A tyrosine on one of the target's helices lay against both helices of the starting binder, amid a surface rich in aromatic residues and leucines. The target was a LysR family transcriptional regulator from Pseudomonadota, possibly a single domain of it, and the design was a 74-residue minibinder. All structures and binding outcomes described here were computed, not measured.

Target sequence: MNTSIPWEWYRTFLAVLQEGSLSGASRTLNITQPTAGRHIAGLENALGQALFTRSQTGLLATDAAAGAAGARRGDGQHRPGAGTHGG

Starting binder: SSESEEDIRARLKERRMQRLKNILVLLFKHFKAESGGEGREEKLQELKRLARRVIKKRFGDVDDFWAEFLAAVQ

A model of the two together, with the target as the first chain:
Amino acid sequence: MNTSIPWEWYRTFLAVLQEGSLSGASRTLNITQPTAGRHIAGLENALGQALFTRSQTGLLATDAAAGAAGARRGDGQHRPGAGTHGG
Amino acid sequence: SSESEEDIRARLKERRMQRLKNILVLLFKHFKAESGGEGREEKLQELKRLARRVIKKRFGDVDDFWAEFLAAVQ
């Protein structure tokens, strides 16, 4: 399911970054916290990469984004053997 | 060459900022590659505005970083 990412998912992602939590983002966007969580999970699934680790004080971006052109796994179950070199 | 706790914190902040930049570049390139048609430019500008607010709130004054980010998502 790698269709166009809905605009709302990008907006939710940025709100989570800004607020530092799903609960803060949900209040800012006036959506439920489960809805905000689904937006983030959907975005991560569409990109094939985890974007966050759990943190209330800030974004803990995964290393997967650092190798976007090189495709380094972050923390998800992508494929064995791709998490070391090359990326 | 002793390293203070403030120096360590500054390096960790820079690593987090670079990771955030990489995620944002990935997302913006994906948005631009898939989004075409009505409202695309308005949505792109809103994403840029929100991303700048996030970067400034999390990392303070980062105009050089922002300029590099904009160039990377060109």
């Amino acid at each position: 399911m790698n269709t166009s990412i809905p605009w709302e998912w990008y907006r939710t992602f940025l709100a989570v970054l800004q607020e530092g939590s799903l609960s803060g983002a949900s209040r800012t966007l006036n959506i439920t916290q489960p809805t905000a969580g689904r937006h983030i999970a959907g975005l991560e699934n569409a990109l094939g990469q985890a974007l966050f680790t759990r943190s209330q004080t800030g974004l803990l971006a995964t290393d997967a984004a650092a190798g976007a052109a090189g495709a380094r796994r972050g923390d998800g179950q992508h494929r064995p053997g791709a998490g070391t070199h090359g990326g | 060459s002793s390293e203070s706790e403030e120096d360590i914190r500054a390096r960790l902040k820079e690593r987090r900022m670079q990771r955030l930049k990489n995620i944002l570049v990935l997302l913006f390139k994906h948005f631009k590659a898939e989004s075409g048609g009505e409202g695309r430019e308005e949505k792109l500008q809103e994403l840029k505005r929100l991303a700048r607010r996030v970067i400034k709130k999390r990392f303070g004054d980062v105009d050089d970083f922002w300029a590099e980010f904009l160039a990377a998502v060109q």

Each candidate was made by changing the reference, meaning the best binder so far, and was then compared with it.

## Candidate 1: K43R

The binder was changed by K43R, with no net effect on predicted binding. In helix 2, lysine and arginine both rested against target W7. Each offers an aromatic ring a long, positively charged side chain, which may explain the tie. The starting design remained the reference.

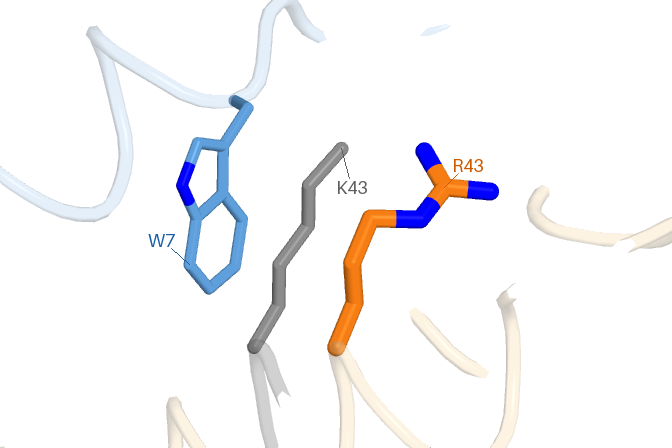
K43R beside target W7, with the old side chain in gray, the new one in orange and the target in blue. Each close-up shows one of several predicted models, with close polar atoms joined by dashes; some don't hold up in repeat predictions, and the text doesn't count them.

## Candidate 2: L20A

The L20A variant seemed, as modelled, to bind more strongly than the reference. Alanine preserved this helix 1 position's contact with target L17, and binder V54 gained one with target L14. Removing bulk may have let the helices settle better. L20A was carried forward.

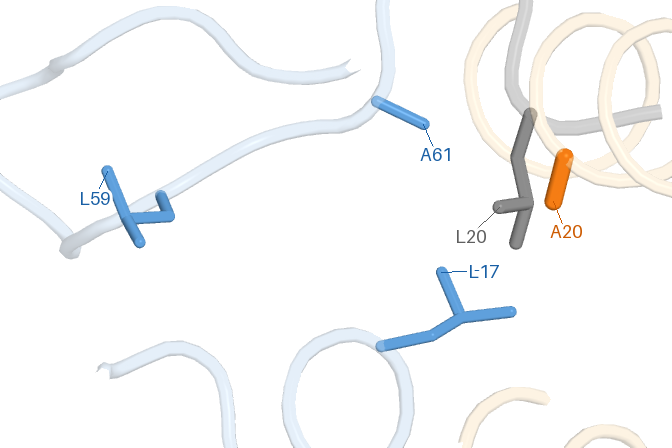
L20A with target L17, L59 and A61.

## Candidate 3: E34Q

The E34Q variant was predicted to keep roughly the reference's affinity. The loop glutamate had hydrogen-bonded to the backbone of target S4 and I5. Glutamine kept the I5 bond and exchanged the other for one to target Y10, apparently an even trade. The change was not adopted.

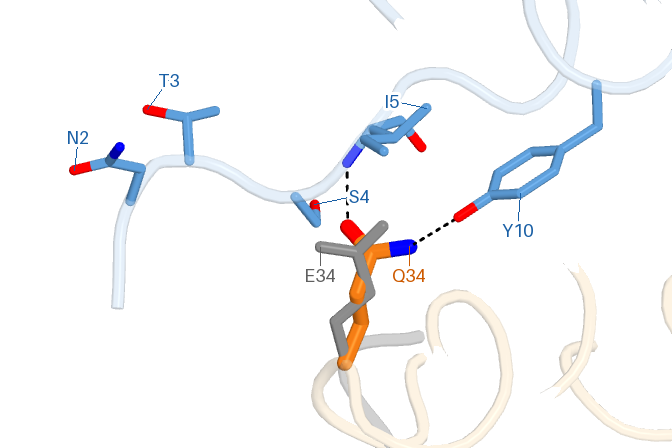
E34Q with target S4, I5 and Y10.

## Candidate 4: L27F

There was reason to expect that L27F weakened binding. The helix 1 leucine had nestled among target Y10, F13, L43 and L47. With phenylalanine, the binder could not be placed reliably, so there were no new contacts to read. The ring may have been too large, and the reference stood.

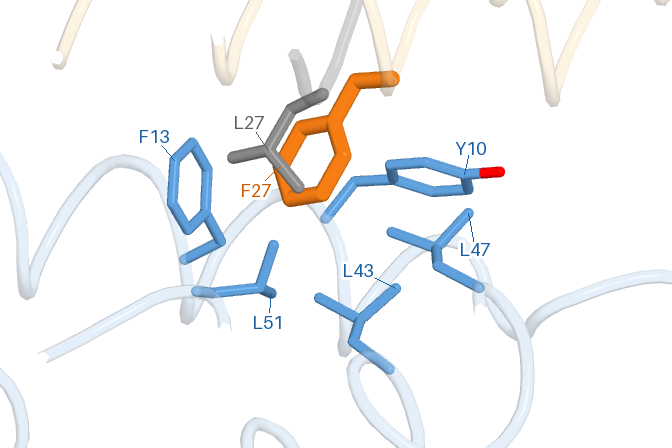
L27F with target Y10, F13, L43 and L47.

## Candidate 5: L27V

Changing the binder by L27V brought a large enhancement in predicted binding. Valine still met target Y10 and F13, but touched target L51 in place of L43 and L47. Binder I23 also reached target F52, while binder A20 left target L17. Taken with the phenylalanine result, this suggested a pocket suited to a compact hydrophobic residue. This candidate became the reference.

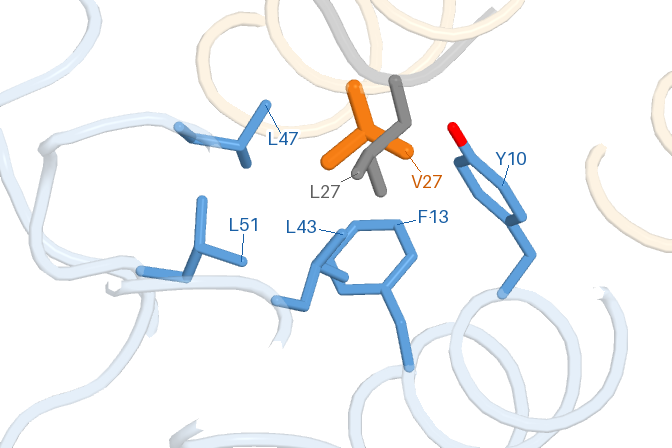
L27V with target Y10, F13, L43, L47 and L51.

## Candidate 6: L50G

The L50G variant appeared in the prediction to bind less strongly, and was set aside. Both residues only grazed target L14, and binder L24 gained a contact with target L17, so the contacts did not explain the loss. Glycine's flexibility may have destabilized helix 2.

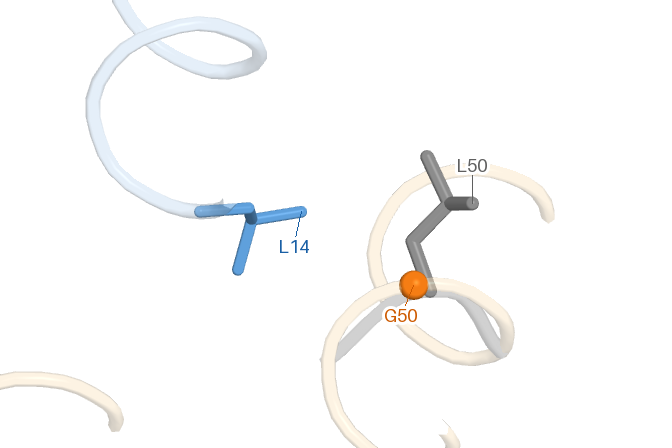
L50G beside target L14.

## Candidate 7: K43I

The K43I variant was expected to lose affinity. Isoleucine still leaned on target W7, but neighboring binder E46 no longer did. A short, branched hydrocarbon may have suited this spot less well than the flexible, polar-tipped lysine or arginine. The reference kept its lysine.

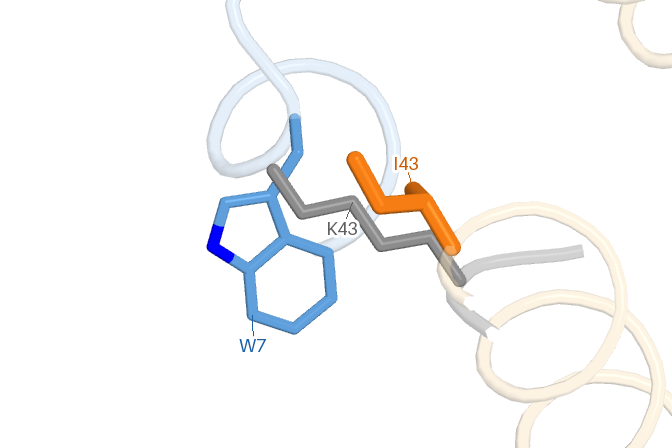
K43I beside target W7.

## Candidate 8: I23L

With I23L, there was reason to expect much weaker binding. In helix 1, leucine retained isoleucine's contacts with target F13, L51, F52 and A61 but lost target A65. Elsewhere, binder L24 reached target L17 and binder E34 reached target T3. Because the two side chains are isomers, shape probably mattered: isoleucine branches closer to the backbone. The change was dropped.

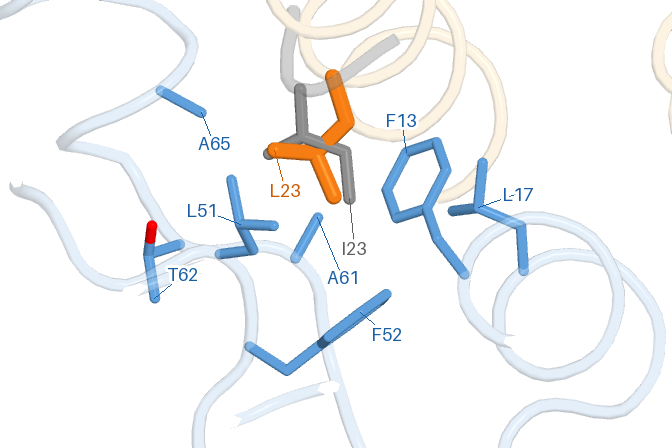
I23L with target F13, L51, F52, A61 and A65.

## Candidate 9: R16F, R40P, I55L

The binder was changed by R16F, R40P and I55L, and predicted binding was severely impaired. In helix 1, phenylalanine engaged target L59 and L60, where arginine had only brushed L60. However, the binder shifted, its R19 leaving target A61 and T62 and its I23 leaving target F52. In helix 2, position 55 nearly lost target L17. Position 40 had no lasting contact either way, though proline can disrupt a helix. No single change could be blamed, and none was kept.

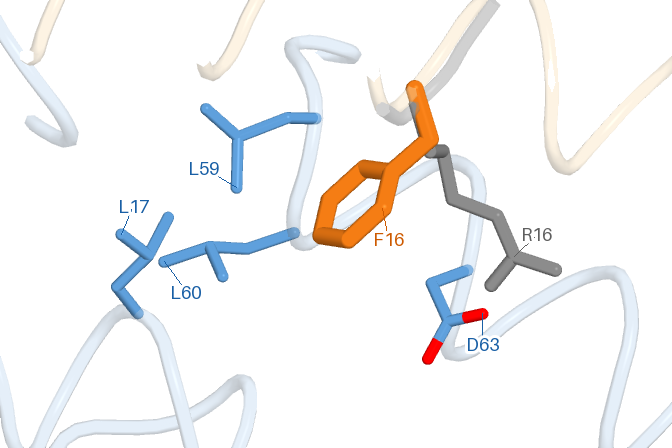
R16F with target L59 and L60, the old binder laid onto the new pose.

## Candidate 10: R19M, L26F, I55S

The variant with R19M, L26F and I55S seemed, by computation, to bind far less strongly. Methionine stayed against target A61, T62 and D63 but, being uncharged, lost the salt bridge to D63. Phenylalanine added target L47 and A65 to its position's contact with Q49, while the small, polar serine let go of target L17. Binder I23 also lost target F52, and binder V54 lost target L14. Any of these could have contributed, and the reference was retained.

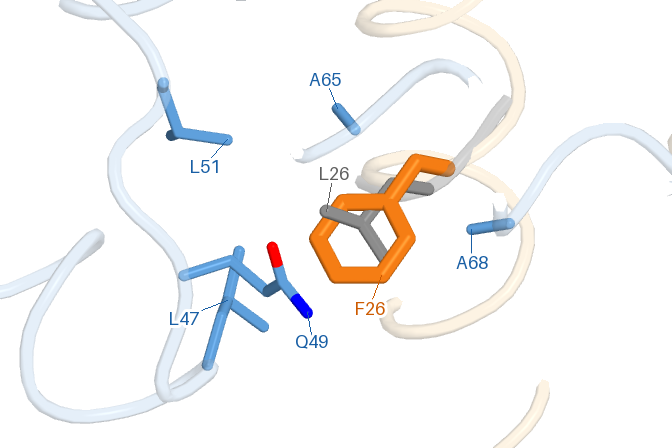
L26F with target L47, Q49 and A65.

## Candidate 11: Q18R, H30M, K43Q

The binder carrying Q18R, H30M and K43Q was predicted to gain affinity. In helix 1, histidine had touched only target L47, whereas methionine spanned target I5, Y10, A46 and L47. Binder position 18 still had no stable partner, and glutamine at 43 stayed on target W7. Methionine's flexible, nonpolar reach offered a plausible explanation, but it was never tested alone. All three changes entered the reference.

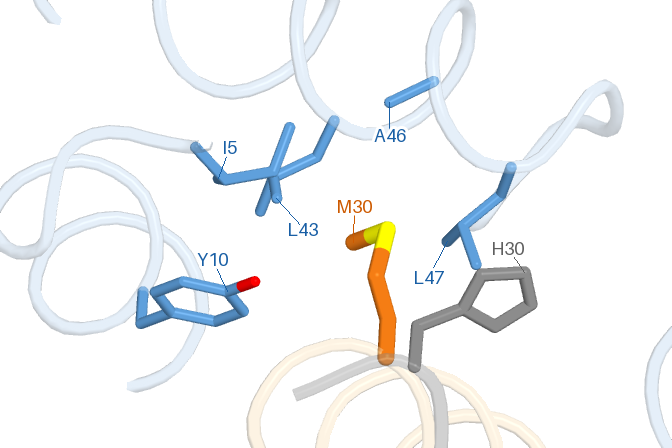
H30M with target I5, Y10, A46 and L47.

## Candidate 12: L47I

There was reason to expect that L47I, in the binder's helix 2, made binding much weaker. Both isomers touched target W7, Y10 and L14. Nearby, target L14 exchanged binder A51 for L50, and binder L24 met target L17. Branching near the backbone may have disturbed how the helix sat. Leucine stayed.

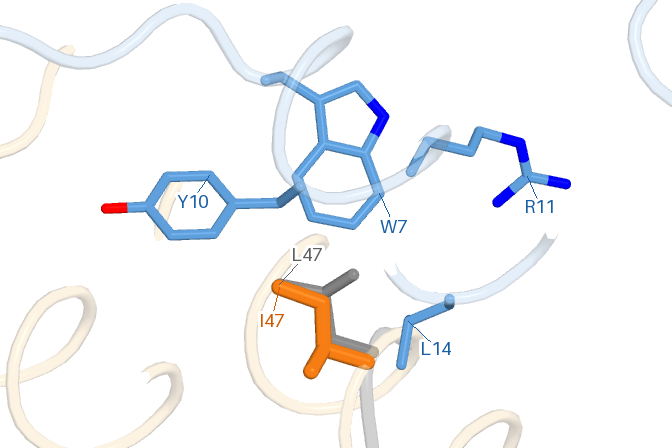
Binder L47I with target W7, Y10 and L14.

## Candidate 13: S35H

The change S35H had no net effect on computed binding. The loop serine had lacked a consistent partner, whereas histidine reached target Y10, and binder I55 picked up target L17. Binder E34, however, lost target S4 and its hydrogen bond to the I5 backbone. Gains and losses may have cancelled, and the reference was unchanged.

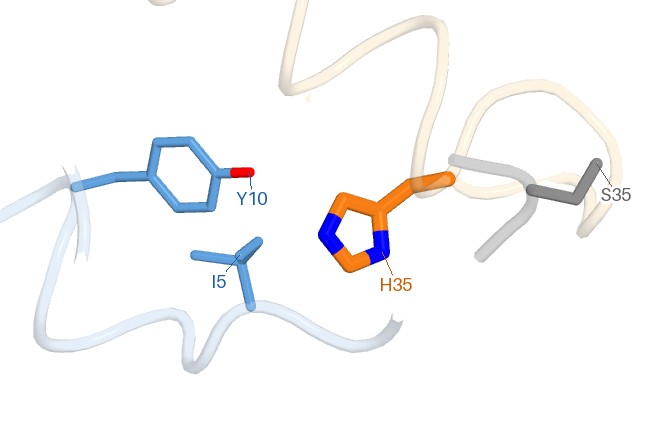
S35H with target I5 and Y10.

## Candidate 14: L50E

The L50E variant seemed, as modelled, to bind about as strongly as the reference, and was not adopted. Glutamate, like leucine, merely skimmed target R11 and L14. Both favor helices more than glycine does, so this position may have mattered mainly for supporting helix 2.

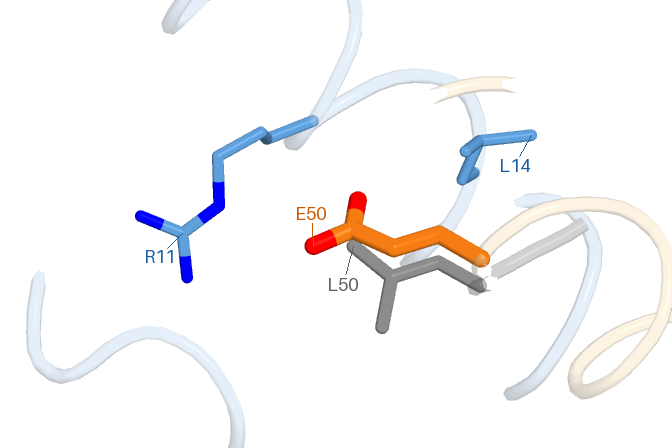
L50E with target R11 and L14.

## Candidate 15: L24I, L26M, S35H

The variant with L24I, L26M and S35H was predicted to lose a great deal of affinity. In the reference, binder L24 lay on target F13 and binder L26 on target L47 and Q49. No dependable arrangement emerged for the new complex. Since S35H alone had been neutral, suspicion fell on the helix 1 changes or on the combination. None was carried forward.

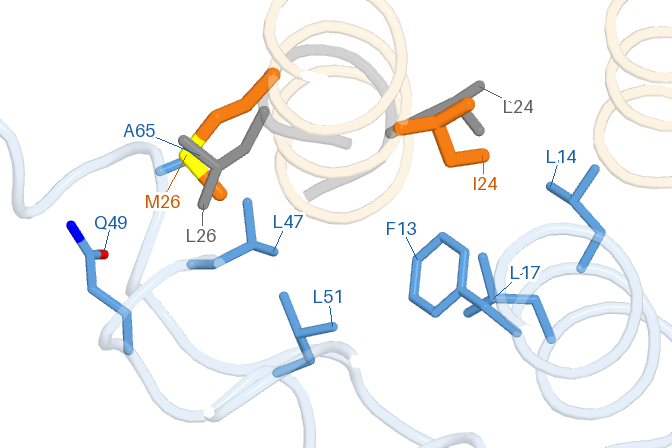
L24I and L26M with target F13, L47 and Q49.

## Candidate 16: L26A, E34D, R58H

Together, L26A, E34D and R58H gave reason to expect far weaker binding. Alanine kept target L47 but lost Q49, and the shorter aspartate kept its bond to the target I5 backbone without otherwise resting on that residue. Histidine bonded to the backbone of target L17 and touched target Q18, where arginine had made only glancing contact. Binder M30 lost target Y10, and A51 yielded target L14 to binder L50. Poorer hydrophobic packing may have outweighed the gains, and the set was discarded.

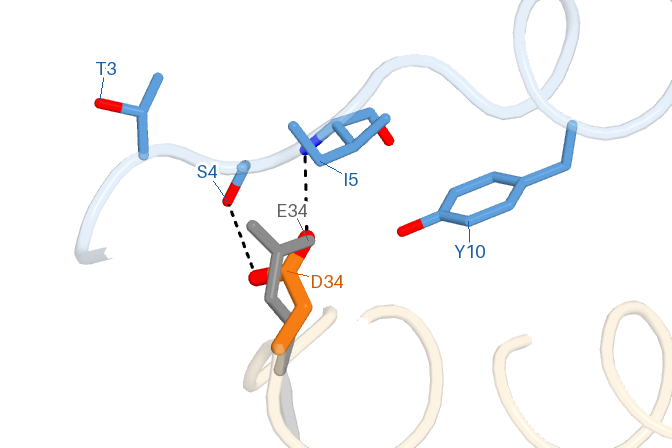
E34D with target S4, I5 and Y10.

## Candidate 17: L24R, M30K, A51E

The binder was changed by L24R, M30K and A51E, and a large impairment in predicted binding followed. Binder L24 had covered target F13, M30 the patch around target Y10, and A51 target L14. The new complex was too uncertain to interpret. Charged groups are costly to bury against nonpolar surfaces, a likely cause, though the three effects could not be separated. The reference stood.

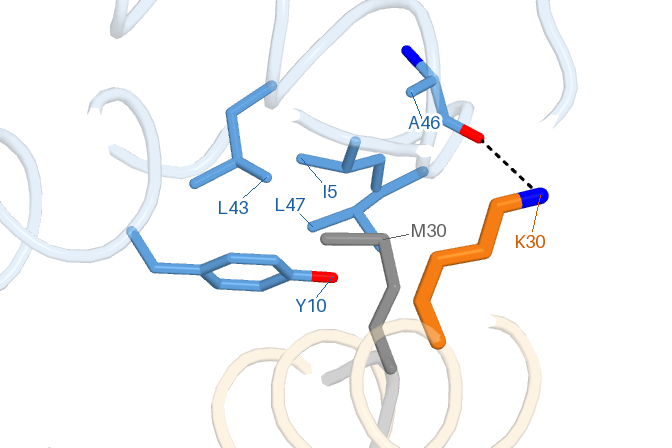
M30K with target I5, Y10, A46 and L47.

## Candidate 18: I23V

The I23V variant was expected to keep about the affinity of the reference, which it did not replace. Valine held target F13, L51 and A61 while giving up F52. Valine shares isoleucine's branch at the beta carbon and leucine does not, suggesting that this shape mattered more than reach.

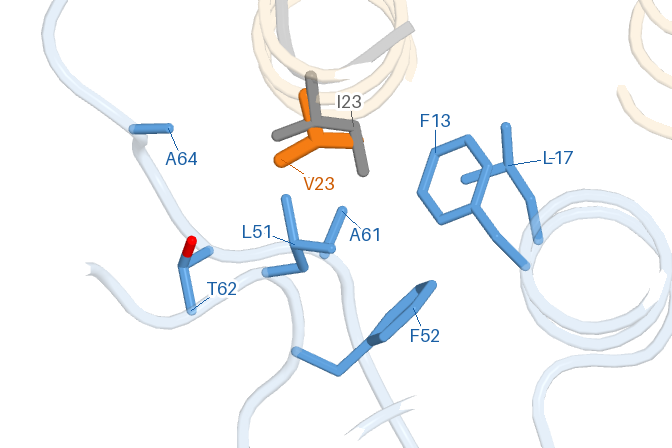
I23V with target F13, L51, F52 and A61.

## What the predictions favored

The best design was candidate 11, which carried Q18R, L20A, L27V, H30M and K43Q and was predicted to bind far better than the start.

Final binder: SSESEEDIRARLKERRMRRAKNILVLVFKMFKAESGGEGREEQLQELKRLARRVIKKRFGDVDDFWAEFLAAVQ

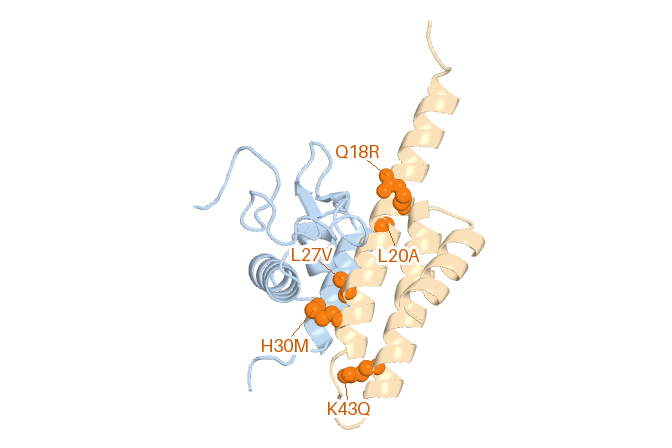
The whole final complex, with the target pale blue, the binder pale orange and side chains that differ from the start as orange spheres.

The predictions favored closely fitted hydrophobic side chains over sheer bulk. On binder helix 1, that meant alanine at 20, a beta-branched residue at 23 against target F13 and L51, and valine at 27 against target Y10 and F13. Methionine at 30 and leucines at 24 and 26 extended this face, although these positions were varied only in combinations. Binder F31, never varied, touched target W7 and Y10.

On binder helix 2, the predictions favored leucine at 47 against target W7, Y10 and L14, a flexible polar residue at 43, and a helix-forming residue at 50. In the loop, glutamate or glutamine at 34 could bond to the backbone of target I5.

The single changes to avoid, by these predictions, were phenylalanine at 27, leucine at 23, isoleucine at 43 or 47, and glycine at 50. Less directly, the combined changes argued against placing charges on the binder's hydrophobic face.